Heavy- and light-chain substitutions in an antibody Fv against a bacterial cyclophilin TM1367-like protein

The target is a cyclophilin TM1367-like domain-containing protein from Bacteria.

Target sequence: MERKIVLKTGRHTIDVILKEAPLAKKIYNALPFESKAHIWGKEIYFEIPVSAGIEHPVNEVEKRDIAYWPEGRYLRLFFGSTPISKGENPIPASEVEVIGKVTSNYNEFEKVGPGDKITEETHLDAETDGQER

Starting antibody, heavy then light variable domain, each numbered sequentially from its own first residue: VH: EVQLVESGGGVVQPGGSLRLSCAASGFTFSSKNMHWVRQAPGKGLEWVSVILYNGAYTYYADSVKGRFSISRDDSKNSLYLQMNSLRTEDTALYYCAKLNLIPPPPPSPNEDNMEVWGQGTTVTVSS VL: QSVLTQPPSASGTPGQRVTISCSGSSSNIGIFDVNWYQQLPGTAPKLLIYSNDERPSGVPDRFSGSKSGTSASLAISGLQSEDEADYYCAAAESGKPFVFGGGTKLTVL

Here is the predicted structure of the unmutated complex.
């Protein structure tokens, strides 16, 4: 029912719950990916191998949003101010579609550096392993 | 062809006003962040202002804040800079530019994702 | 005055490697990516390096960028006479999405 994904970088993990939307489903069904992290203030973004248009464009986002930008084929995670923010809340530099929310601790975001490897996977395997304990 | 063409420069006295225009073609103007950058004679580049694709957010360098106003008309593919209370230190070549605030998309650059600069329009503020 | 500090000039002879530094702070280069721009005499600037070390299509691989801490560097290997230009670093700073360094005039001797 809920589509959960995990972003892994080094020993750190970031948990995400995806929205019930066609774009989010398309991205989920194409997992797993491997990507290279980029940093823009308190935004992490990385390229994914999914090309799609957006159906629900927004120019306002919230902390914990994960969004898709079609021109770059980027997933973009917002956890605070970007270079164009006027306060602590993120302002995106381009029109995006929000596809989910980050549910894990913000400390995991701040440990991601430029060029770090990110793997994107479904959460089902990690959830199954946790239940076996 | 991707182009940015500035106009509206000229000679004006201190305290005067000018309105710069920038005509864009060859890319999807309405979805792009648009900038003004200036360069005083013999000096370096100074970023002046940006207006975001949604028109709701504008940003200015401290040196021009409160005196300059950036605007856009997406139906005319045009960017504007209203310059009021001009000072001699505003004398410069003013460039219109499409700059990426976030790095460009993957390595097949196209007319929508590449940075573009105009040739500039000269503003001279002198008595 | 720019918050990004570059040496006002640099020089080299053809074939040499030249580096141009850009010094910032924890409020700009320390947390944001660096771009580099080349401005040939009498022309508009051109993007040379983005995301610290990436080259746009059409920029020769003898141009390279790097970033360490609060500083960035542009390196030009195999220096050529046509590399004589002004070079600018640029980065975001909080509330100012785009700030240029003071610029470096490169002379090829």

Every structure and every verdict below is a prediction model's view of the interface, and nothing here was measured in a lab.

1. The first variant carried one substitution, heavy P103I, in CDR-H3. In the starting design, which was the running best at this point, P103 rested against Y45 on a strand of the target. The modelled interaction got weaker, so P103 stayed. The model did not settle on a trustworthy placement for the new side chain, so no contacts can be read for it. Isoleucine is bulkier than proline, and it may simply have fitted less well against Y45.

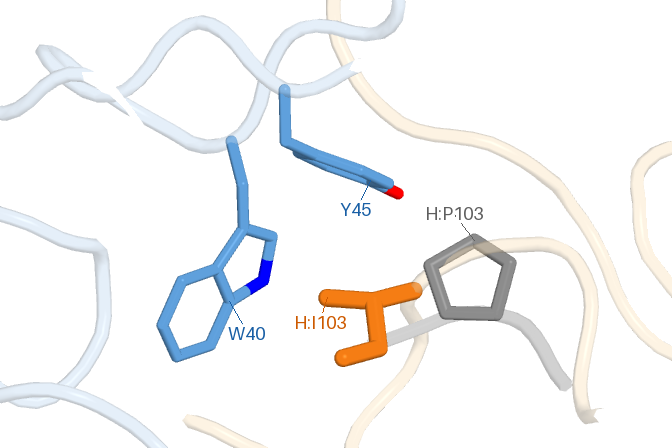
Close-up of heavy P103I, with the old side chain in gray, the new one in orange and the target's W40 and Y45 in blue. In every panel, a dashed line is a polar contact in that particular model; only those that persist from model to model count as bonds in the text.

2. This variant combined heavy Y57L + heavy P103Y. Y57, in CDR-H2, lay against I91 in a target loop, while P103 again sat on Y45. The pair was expected to be a far weaker binder than the running best, and neither substitution was kept. The binding mode was too uncertain to show new contacts. Leucine gives up tyrosine's aromatic ring and hydroxyl, and tyrosine is much larger than proline, so either change could have hurt. The pair does not say which one did.

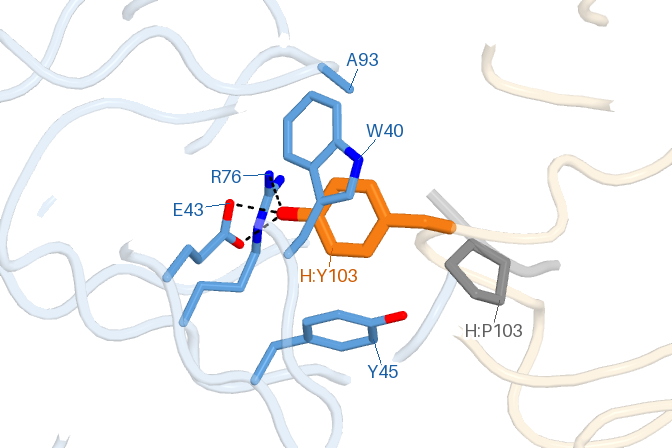
Close-up of heavy P103Y, with the target's W40, E43, Y45, R76 and A93.

3. Next came heavy P106E + light S94W. P106, in CDR-H3, only grazed the target's E47, and S94, in CDR-L3, had no lasting contact with the target. By the model, this variant was much less likely to bind, and the running best was unchanged. Its pose could not be trusted, so the contacts do not explain the drop. One possibility is that a glutamate at 106 brought negative charge towards E47, but the bulky tryptophan arrived at the same time and could equally be to blame.

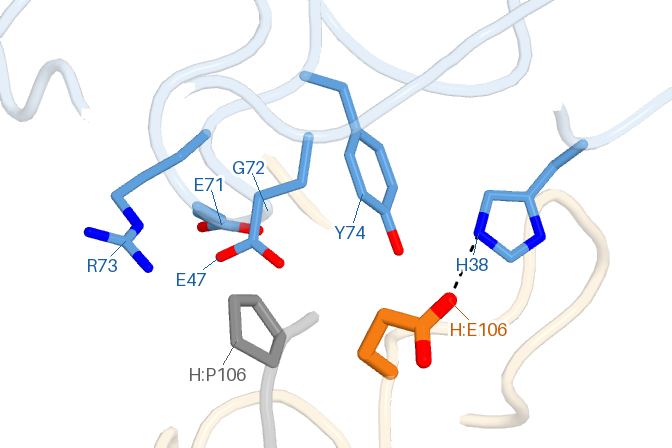
Close-up of heavy P106E, with the target's H38, E47, E71, G72, R73 and Y74.

4. Heavy Y57W was tried alone, replacing the CDR-H2 tyrosine that lay against I91. The modelled interaction became weaker, and Y57 stayed in the running best. The tryptophan was placed with some confidence: it kept I91 and added contact with K86. Elsewhere, though, heavy I102 lost its contact with A93. Tryptophan is larger than tyrosine, so a plausible reading is that the extra bulk gained a local contact at the expense of the fit nearby.

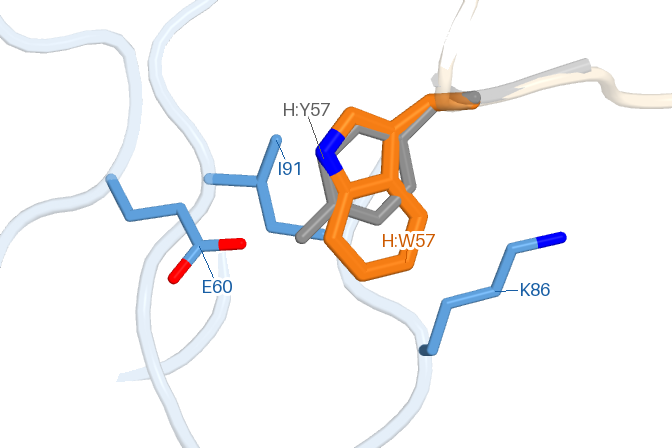
Close-up of heavy Y57W, with the target's E60, K86 and I91.

5. This variant joined heavy L101T + light D33E. L101, in CDR-H3, was in contact with W40 and A93, and D33, in CDR-L1, just brushed I39 and Y45. The model rated the variant a weaker binder than the running best, and both substitutions were dropped. T101 was left with only a slight touch on W40, whereas E33 formed a hydrogen bond with H38. Threonine is smaller and more polar than leucine, which may suit the W40 and A93 surface less well, though the pair alone cannot prove that this was the cause.

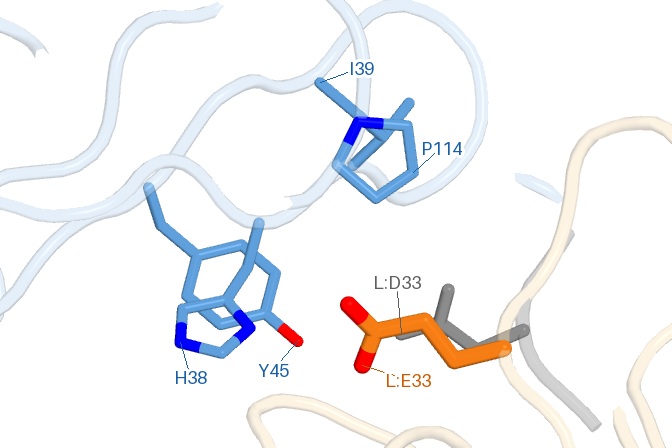
Close-up of light D33E, with the target's H38, I39, Y45 and P114.

6. Heavy N54D changed a CDR-H2 asparagine that sat against N59 in a target loop. The two side chains are nearly the same size, but aspartate is negatively charged. The variant was expected to bind far more weakly, and N54 was retained. No reliable pose came out of the prediction. The new charge may have been unwelcome here, since the target's N59 is followed directly by the acidic E60.

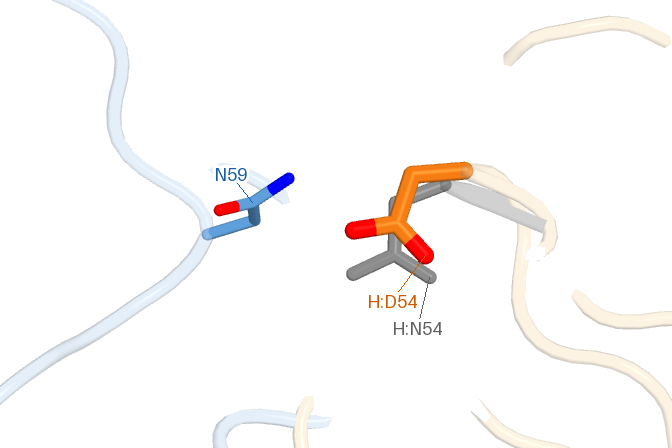
Close-up of heavy N54D, laid onto the earlier design's pose, with the target's N59.

7. Heavy P105N replaced a CDR-H3 proline that pressed on G72, in a helical stretch of the target. Compared with the running best, the variant was much less likely to bind, by the model, and P105 stayed. The asparagine could not be placed with confidence. A likely factor is polarity: a nonpolar side chain resting on the target was exchanged for a polar amide.

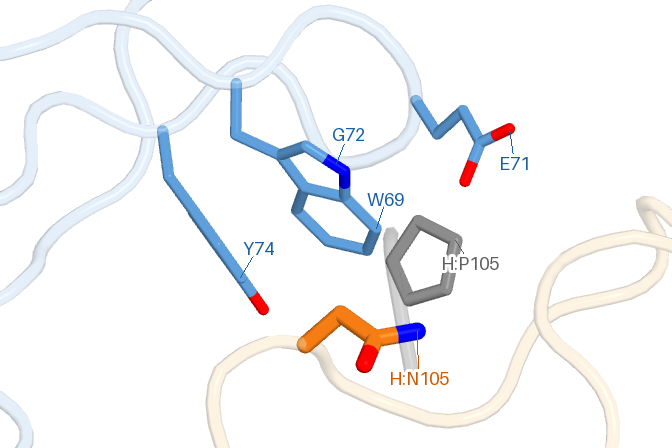
Close-up of heavy P105N, with the target's W69, E71, G72 and Y74.

8. Heavy N54Q + light P97L came next. N54 touched N59, and P97, in CDR-L3, touched I84. The modelled interaction weakened sharply, so the running best carried on without either change. Again the pose was unclear. Glutamine is neutral like asparagine, so added charge cannot be the explanation at position 54 this time. Its extra length, or the change from proline to the larger leucine at light 97, might be, and the two were not separated.

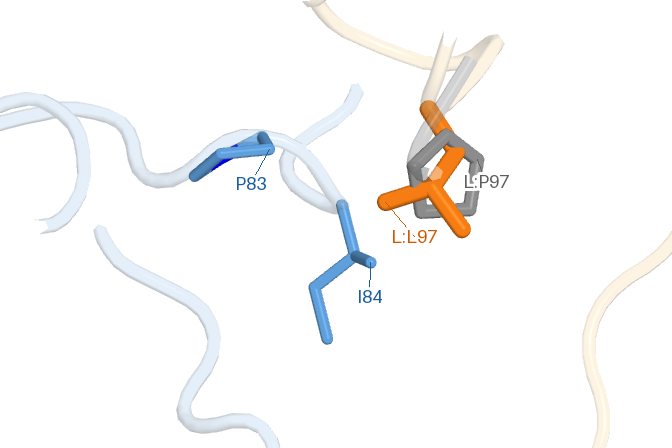
Close-up of light P97L, with the target's P83 and I84.

9. Heavy P107E put an acidic side chain in CDR-H3 where the proline had made no lasting contact with the target. This variant was expected to be a stronger binder, and it became the new running best, so E107 was carried forward. The one contact noted for E107 was with a like charge, the target's E47, which should be unfavorable. That contact therefore does not explain the gain. Since the target's basic R73 is also in this area, a favorable charge attraction there is a reasonable guess.

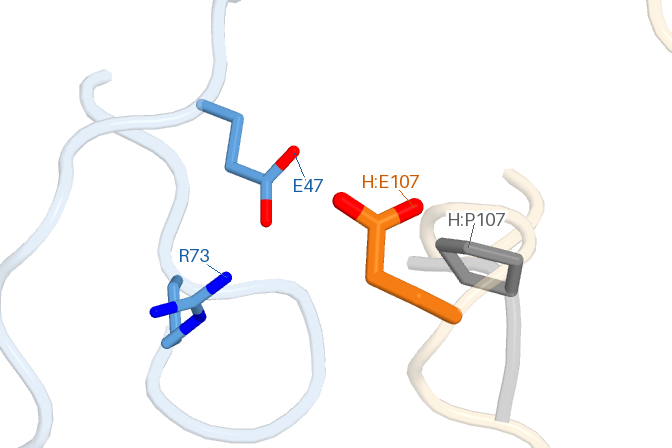
Close-up of heavy P107E, with the target's E47 and R73.

10. On the E107 background, this variant combined heavy N33R + heavy I102L. N33, in CDR-H1, hydrogen-bonded to the backbone of A93, and I102, in CDR-H3, lay among W40, Y45, Y74 and A93. By the model, the variant was far less likely to bind, and neither substitution was kept. No dependable pose was available. Arginine is much longer than asparagine and carries a charge, so it may not have fitted where N33 had been, but the leucine's different shape at 102 cannot be ruled out.

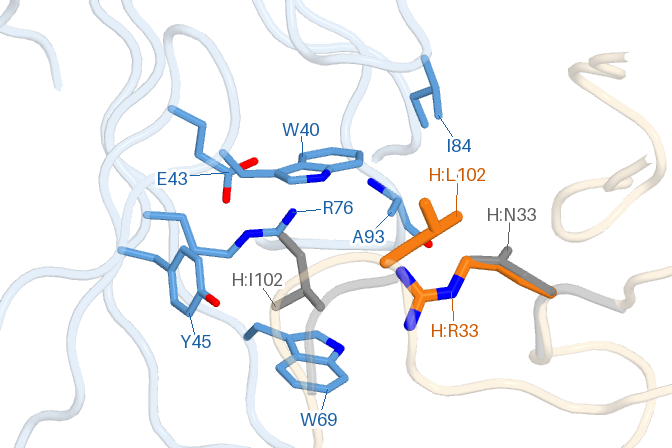
Close-up of heavy I102L and heavy N33R, with the target's W40, E43, Y45, W69, R76, I84 and A93.

11. Heavy N33D + heavy P105S touched two positions already seen. N33 still bonded to the backbone of A93, and P105 now rested on E47, G72 and Y74. The pair was expected to be a much weaker binder than the running best, which stayed as it was. The new side chains had no trustworthy placement. Aspartate swaps a neutral amide for a negative charge, and serine swaps a nonpolar ring for a small polar group. Either could have done harm.

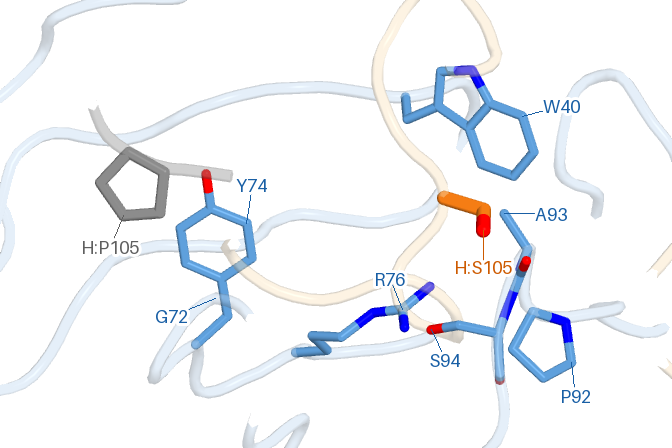
Close-up of heavy P105S, laid onto the earlier design's pose, with the target's W40, G72, Y74, R76, P92, A93 and S94.

12. Heavy P109L altered a CDR-H3 proline that had no lasting contact with the target. The modelled interaction got stronger, and L109 joined E107 in the running best. The leucine did not touch the target either. Elsewhere, light F32 gained contact with G41, while heavy N54 lost its contact with N59. These small shifts do not account for the improvement, and any effect on the shape of the loop would be a guess.

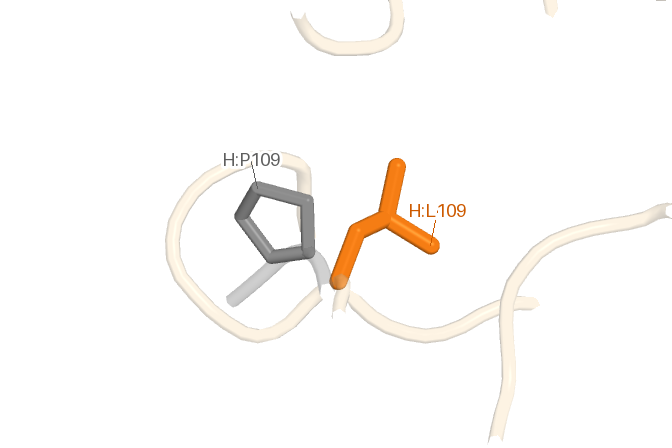
Close-up of heavy P109L, where no target residue is close enough to be drawn.

13. Light D33E was now tested alone. In the current running best, D33 hydrogen-bonded to H38 on a target strand. The predicted binding was essentially unchanged, and D33 was kept. E33 held the hydrogen bond to H38 and also lay against that residue. Both side chains are acidic and differ only in length, which probably explains why they were interchangeable to the model. This also makes L101T the likelier culprit in variant 5, although that pair was tried on an earlier background.

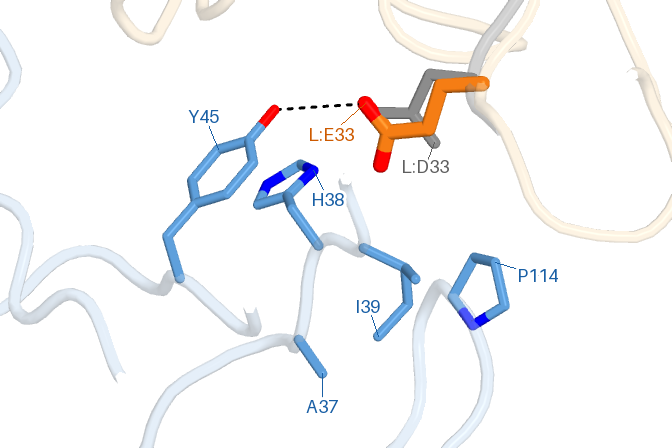
Close-up of light D33E, with the target's A37, H38, I39, Y45 and P114.

14. Heavy P105S was also tested alone, replacing the proline that rested on E47, G72 and Y74. The variant was less likely to bind than the running best, by the model, and P105 stayed. S105 kept its contact with G72 and gained a backbone-to-backbone hydrogen bond with E71, and heavy S108 formed a hydrogen bond to the backbone of E71. Those additions evidently did not make up for the contacts lost at E47 and Y74, perhaps because serine offers so little nonpolar surface.

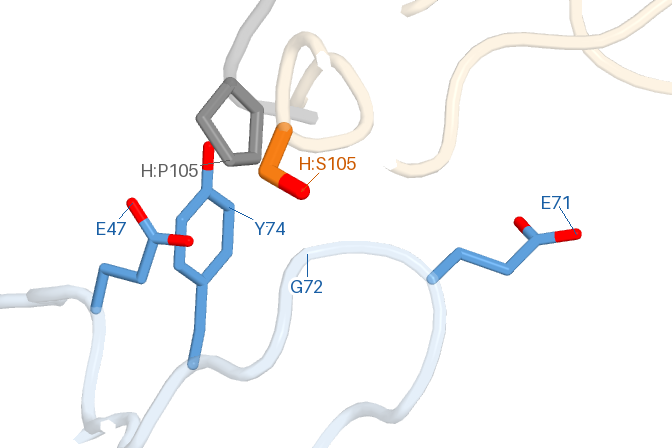
Close-up of heavy P105S, with the target's E47, E71, G72 and Y74.

15. This variant paired heavy I102V + light F32D. I102 lay against W40, Y45, Y74 and A93, and F32, in CDR-L1, touched W40, G41 and P83. The pair was expected to be a stronger binder, and both substitutions entered the running best. V102 kept all four of I102's contacts despite being smaller. D32 kept only W40, but light I31 now touched G41 and shared a backbone-to-backbone hydrogen bond with it, and the backbone of heavy T58 hydrogen-bonded to K86. These new contacts may underlie the gain, but the pair does not show which substitution brought it.

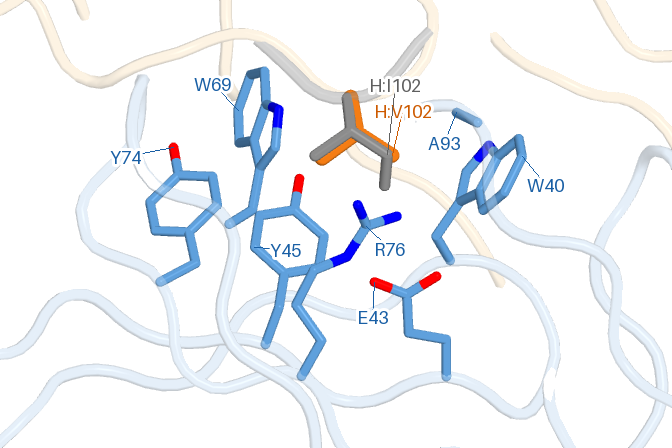
Close-up of heavy I102V, with the target's W40, E43, Y45, W69, Y74, R76 and A93.

The best design overall was therefore the one from variant 15, which carries heavy I102V + heavy P107E + heavy P109L + light F32D. By the model, it is far more likely to bind than the starting antibody. In its predicted complex, E107 forms a salt bridge with the target's R73 while still sitting near E47, which supports the guess made at variant 9.

Best design, heavy then light variable domain: VH: EVQLVESGGGVVQPGGSLRLSCAASGFTFSSKNMHWVRQAPGKGLEWVSVILYNGAYTYYADSVKGRFSISRDDSKNSLYLQMNSLRTEDTALYYCAKLNLVPPPPESLNEDNMEVWGQGTTVTVSS VL: QSVLTQPPSASGTPGQRVTISCSGSSSNIGIDDVNWYQQLPGTAPKLLIYSNDERPSGVPDRFSGSKSGTSASLAISGLQSEDEADYYCAAAESGKPFVFGGGTKLTVL

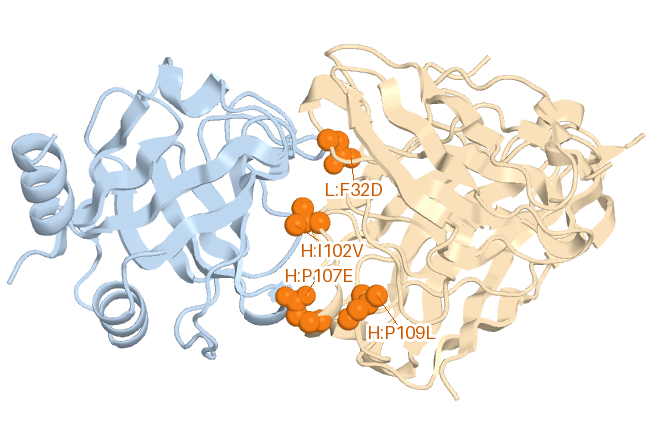
The whole final complex, with the target in pale blue, the binder in pale orange and the side chains that differ from the start as orange spheres.

What does this target want from a binder? The predictions favor a nonpolar center in CDR-H3. Heavy L101 and V102 cover W40 and A93, with V102 also reaching Y45 and Y74. Valine was accepted at 102, whereas leucine there was only tried beside N33R and remains unresolved. Threonine at 101 looks like a poor choice. The prolines at 103 and 105 are best left alone: isoleucine at 103 and either asparagine or serine at 105 each weakened the predicted binding on their own.

Around that center, CDR-H2 supplies tyrosines. Y53 lies along N59, A93, S94 and E95, Y57 meets K86, I91 and E60, and Y59 meets I84 and K86. Only Y57 was varied, and tryptophan, though aromatic, was predicted to be worse. N54 should stay, since aspartate alone cost a great deal. At heavy 33, a small neutral amide that bonds to the backbone of A93 is the safe choice. Arginine and aspartate failed there only in pairs, but N33D + P105S fell further than P105S did alone, which counts against the aspartate.

Charge needs care, because the target offers both signs close together. An acid at heavy 107 can pair with R73 despite E47, but that does not license one at 106, where glutamate was tried only alongside another change. Heavy D112 sits near E71, a like-charge contact that was never tested. On the light chain, an acid at 33 suits H38, whether aspartate or glutamate, and D53 pairs with K36. Aspartate at light 32 came in with a successful pair, so its own worth is still open, as is that of leucine at light 97, which was tried only in a failed one.